Side-chain preferences of a minibinder against a bacterial STAS domain-containing protein

A helical tyrosine, able both to stack against nonpolar groups and to form hydrogen bonds, is the most distinctive residue of this site on a bacterial STAS domain-containing protein. A tryptophan, a loop leucine and several arginines accompany it. All structures and binding effects described here are computed and would need to be confirmed by experiment.

Target sequence: MLKITRVTGTGTTTLMVSGRIRAEELPDLRRSVEAEPTRDVVLDLSEVSLVDVEVVRFLLHCEMQGIRLAHCPAYVREWMVREKRPP

Starting 65-residue binder: MSEEEKREERRELRREFNELDREKERLIREVKSRPNGGKYTDADLDRMQAIQQRMFKILERMDAL

Modelled complex:
Amino acid sequence: MLKITRVTGTGTTTLMVSGRIRAEELPDLRRSVEAEPTRDVVLDLSEVSLVDVEVVRFLLHCEMQGIRLAHCPAYVREWMVREKRPP
Amino acid sequence: MSEEEKREERRELRREFNELDREKERLIREVKSRPNGGKYTDADLDRMQAIQQRMFKILERMDAL
Repeated sequence: MLKITRVTGTGTTTLMVSGRIRAEELPDLRRSVEAEPTRDVVLDLSEVSLVDVEVVRFLLHCEMQGIRLAHCPAYVREWMVREKRPP
Repeated sequence: MSEEEKREERRELRREFNELDREKERLIREVKSRPNGGKYTDADLDRMQAIQQRMFKILERMDAL
């Protein structure tokens, strides 16, 4: 199950993401990110247990839009790098 | 399928899920211990994806029982 906890600091909003992130749960995650359009947003992935490829693509898009990823598991980071490579 | 068969299948699926979770953790540790600075090869990433895909399918099957 996906759980999102918002922690608001001075000028920064951290979204603590925990659990399993399936493609069907991306709309909830996207809404949470978009609720803070005028703040710096950090996605904290330290408690994420499972991700599929569609989530990896979403995270890549978020990072390209200036959202920071904290505690991104090494395999997710490397997977994102691979997703940027041409076929 | 009887209720007893469903309970048995759920137990087996839970065992498989836990085994895959342990395999995922082992792969993470193995890659981290490598002299290449903890870099995942394409094969490592394929294996990681396969593990997690099966784990997601197990969850889907358990929900359907």

The target presents Y75, E78, W79 and R82 on a helix, with R20 to R22, S49 to D52 and R85 in loops. The binder meets them with F17, K24 and I28 from its first helix, Y40 from a loop, and one face of its second helix. Each round mutates the incumbent, the best design so far, and is compared with it.

Round 1 introduces L59V, and predicted affinity rises. Valine keeps leucine's contact with target R20, and binder F56 now reaches that arginine too. The shorter side chain may let R20 settle against both. This design becomes the incumbent.

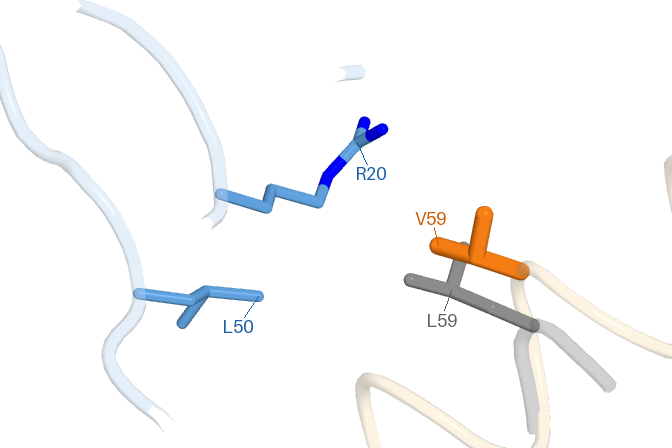
L59V beside target R20 and L50, with the old side chain in gray, the new one in orange and target residues in blue. Dashes in these pictures mark polar contacts in a single prediction; a bond that most other predictions lack is treated as absent in the text.

In round 2, F17M+F56M ranks far lower. M17 lacks phenylalanine's steady contact with target L50, while M56 retains R22 and L50 to D52 but loses R20. Binder L45 and M48 also lose contacts on the target helix. Flexible methionines may replace flat rings poorly, although the two effects cannot be separated.

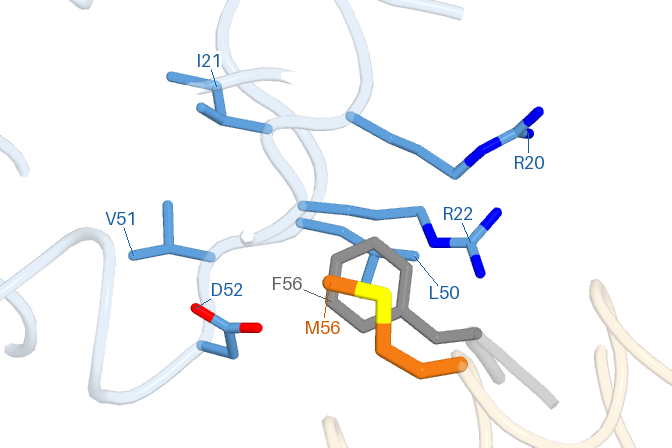
F56M with target R20 to R22 and L50 to D52.

Y40W, in round 3, is expected to reduce affinity. Tyrosine lies against target A74, Y75 and E78, whereas tryptophan misses A74. Binder F56 gains target I21, but contacts with W79 and V53 are lost elsewhere, suggesting that the larger ring shifts the binder.

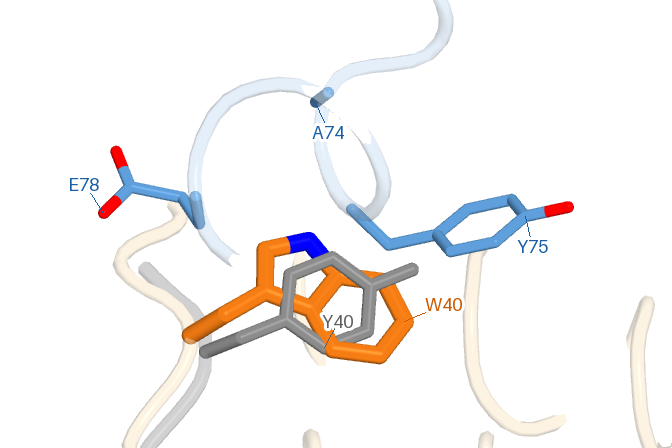
Y40W with target A74, Y75 and E78.

Round 4 tests L45I, which underperforms in silico. Isoleucine still touches target E78, W79 and R82 but gives up Y75 and a backbone hydrogen bond to W79. The surrounding contacts change as in round 3. Branching next to the backbone may fit this spot less well.

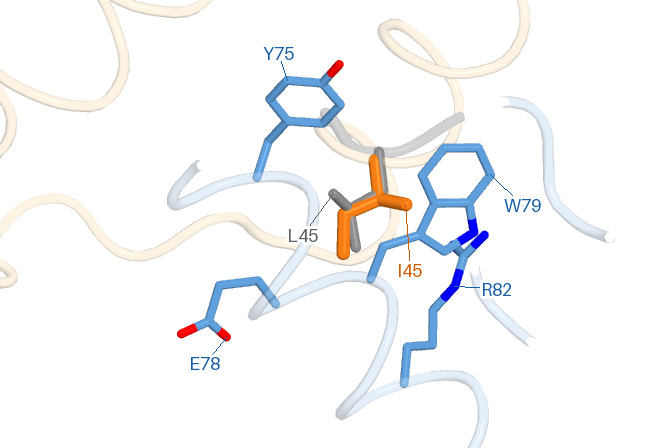
L45I with target Y75, E78, W79 and R82.

With L45I+Q52M in round 5, the modelled interface improves. I45 behaves as before. Binder Q52 made hydrogen bonds to target Y75 and the V51 backbone; methionine forfeits these, keeps the packing against L50 and Y75, and adds W79. Since L45I alone ranks lower, the gain points to M52, whose nonpolar chain plausibly suits this leucine and aromatic patch. Both mutations are carried forward.

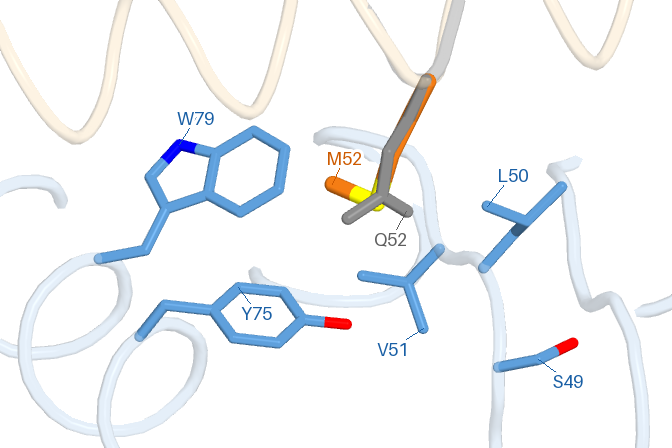
Q52M with target S49, L50, V51, Y75 and W79.

Predicted affinity falls sharply with F17L+Y40F in round 6. F40 preserves tyrosine's contacts with target A74, Y75 and E78, but L17 no longer rests steadily on target L50, and binder K24 loses its packing there too. The contacts implicate position 17, though this pair alone cannot establish that.

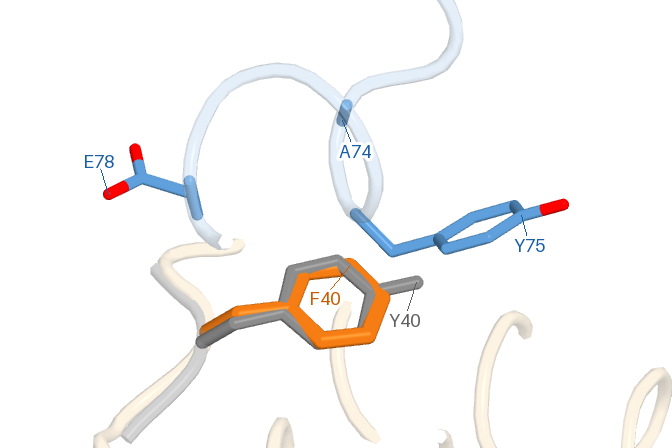
Y40F with target A74, Y75 and E78.

Round 7 combines D42E+M48A and ranks much lower, yielding no reliable binding mode. In the incumbent, D42 forms a salt bridge with target R85 and a backbone hydrogen bond to R82, while M48 covers Y75. A longer acid could misplace the charge, and alanine could leave the ring exposed; either or both may be responsible.

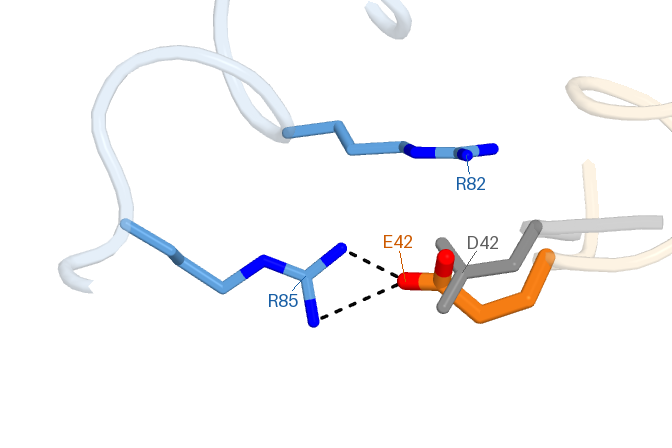
D42E with target R82 and R85.

I28L+E60G, in round 8, also underperforms badly in silico, and the binder cannot be placed with confidence. I28 had rested on target Y75, and E60 had paired with target R22. Glycine removes that charge and tends to destabilize helices, but the reshaped side chain at 28 may also contribute.

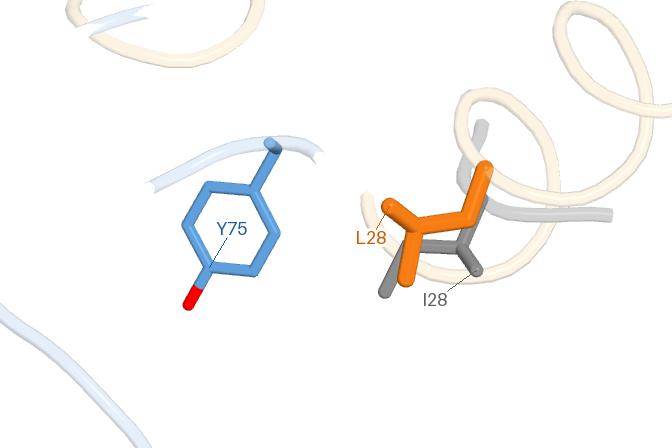
I28L with target Y75.

In round 9, I45Y is expected to reduce affinity greatly. Isoleucine fits among target E78, W79 and R82, whereas the tyrosine variant has no dependable docked structure. The space probably cannot accommodate a rigid ring.

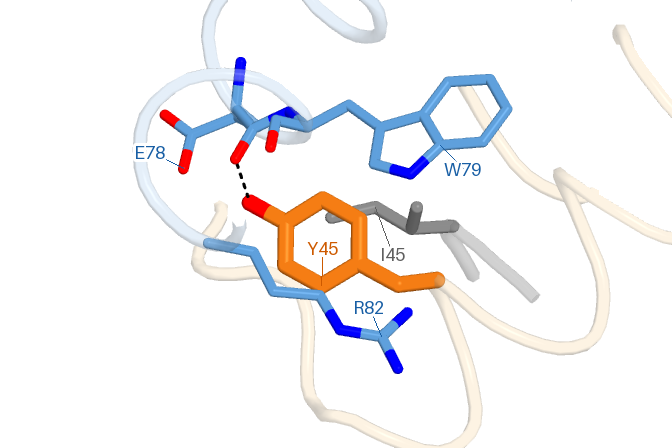
I45Y with target E78, W79 and R82.

The modelled interface deteriorates severely with D46K in round 10. Aspartate formed a salt bridge with target R82, and with lysine the binder's position becomes uncertain. Replacing attraction with repulsion beside an arginine is the likely cause.

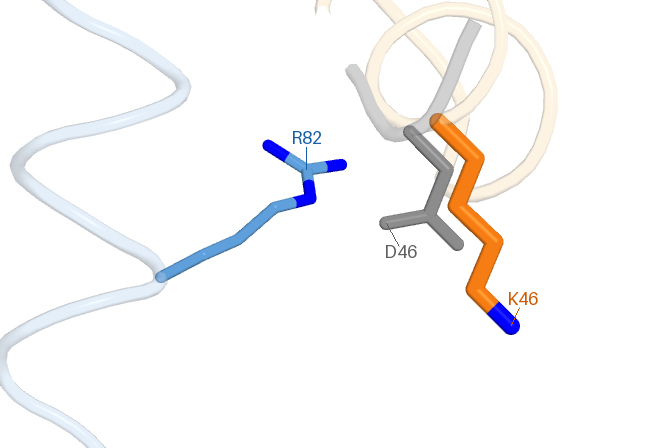
D46K with target R82.

Round 11 makes K24N, and predicted affinity drops steeply. Lysine donates a hydrogen bond to the target's S49 backbone and lays its chain on L50. No credible complex emerges with asparagine, which is presumably too short to do both.

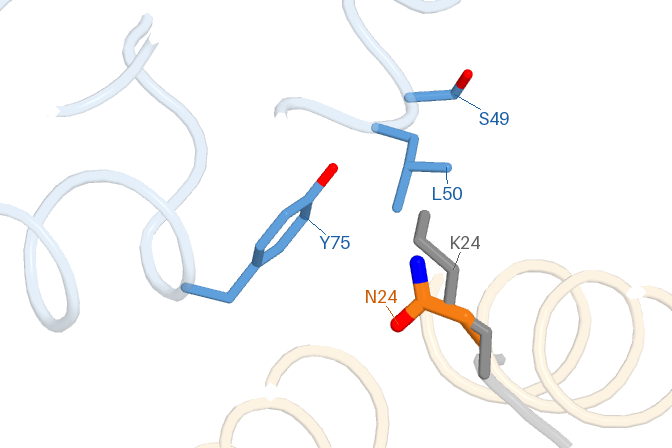
K24N with target S49, L50 and Y75.

E60D outperforms the incumbent in silico in round 12 and replaces it. The salt bridge with target R22 persists, while binder F56 loses contact with target D52. A shorter acid may hold the charge more favorably, but the contacts do not clearly explain the gain.

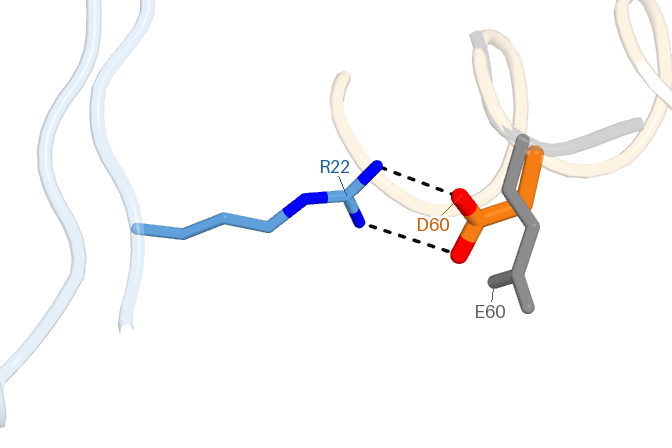
E60D with target R22.

In round 13, V59W ranks lower. Both side chains touch target R20, so the contacts offer no direct explanation. Together with round 1, the result suggests that extra bulk is unhelpful here.

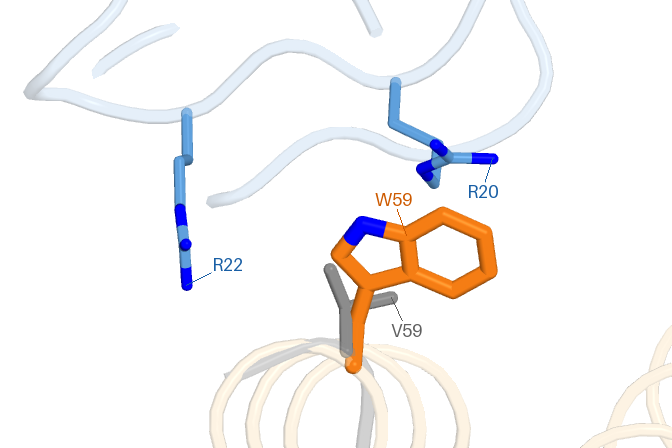
V59W with target R20 and R22.

Round 14 tests Y40F alone, and predicted affinity is essentially unchanged. The ring keeps target A74, Y75 and E78, although binder F56 slips from target I21. The hydroxyl therefore appears dispensable, which makes F17L the likelier cause of the decline in round 6. The incumbent keeps Y40.

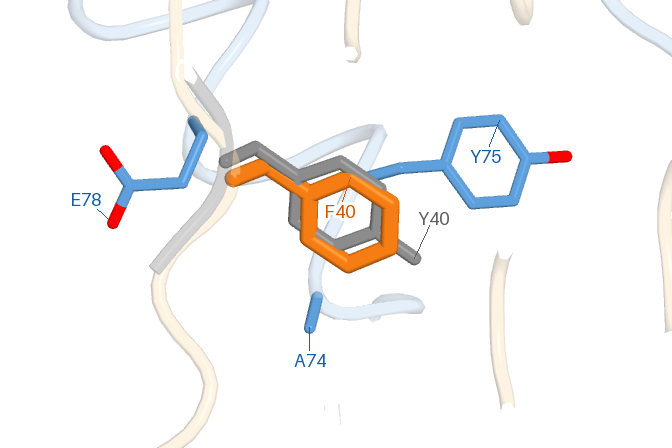
Y40F with target A74, Y75 and E78.

With D42L in round 15, the modelled interface deteriorates greatly. Leucine packs against target R82, but the backbone hydrogen bond to it and the salt bridge with R85 disappear, as does the contact between binder F56 and target I21. Nonpolar packing seems a poor substitute for charge pairing here.

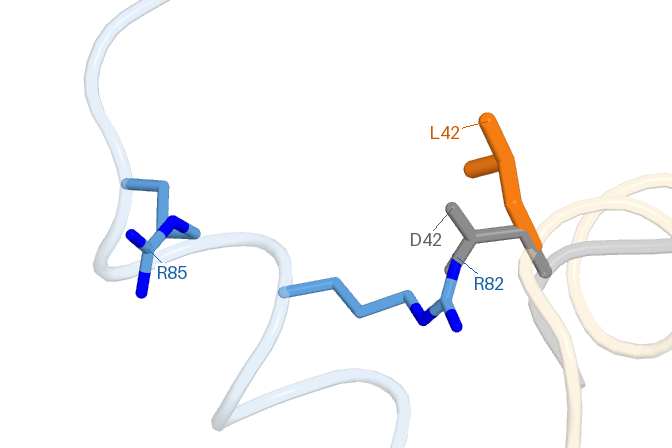
D42L with target R82 and R85.

Round 16 introduces Y40M+V59K, which ranks far lower and gives no trustworthy arrangement of the complex. Methionine removes the ring that lay on target A74, Y75 and E78, and lysine puts a positive charge where valine touched target R20. Both are plausible liabilities, and neither is isolated.

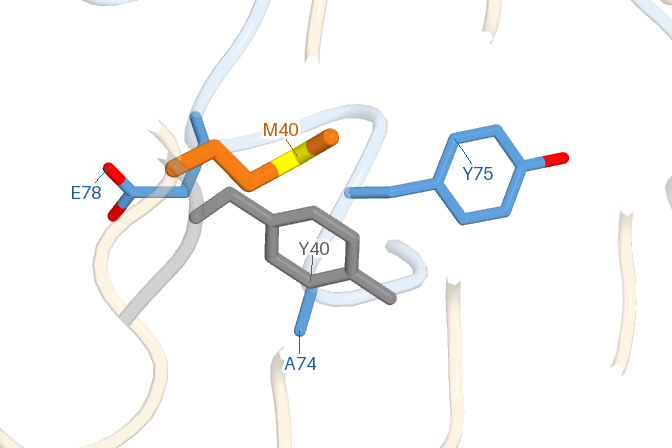
Y40M with target A74, Y75 and E78.

The best design is thus the one from round 12, carrying L45I+Q52M+L59V+E60D. It ranks far higher than the starting binder, and its interface is predicted with confidence.

Final binder: MSEEEKREERRELRREFNELDREKERLIREVKSRPNGGKYTDADIDRMQAIMQRMFKIVDRMDAL

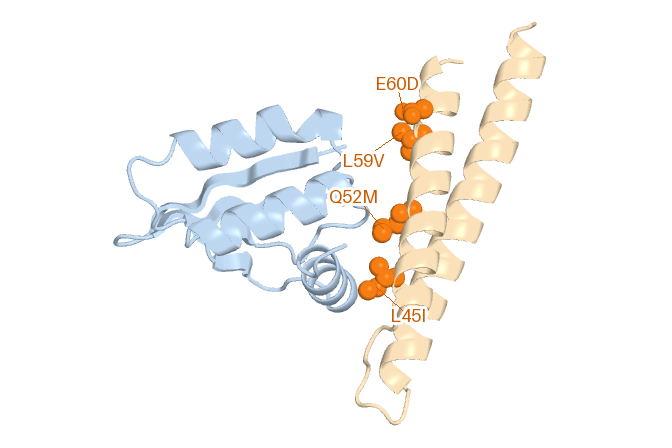
The final complex, with the target in pale blue, the binder in pale orange and side chains that differ from the start as orange spheres.

The predictions favor a nonpolar center flanked by acids. At the center, they support methionine at binder position 52, spanning target L50, Y75 and W79, and an aliphatic residue at 45, where leucine outranks isoleucine in the only direct comparison. Position 40 suits tyrosine or phenylalanine, position 24 a long lysine reaching the target's S49 backbone, and position 59 a compact valine beside target R20. Binder F17, I28, M48 and F56 are best retained, although the evidence comes only from paired mutations. At the flanks, aspartates at 42, 46 and 60 meet target R85, R82 and R22, respectively. The predictions discourage removing or reversing these charges, shortening K24, and placing tryptophan at 40 or 59 or tyrosine at 45.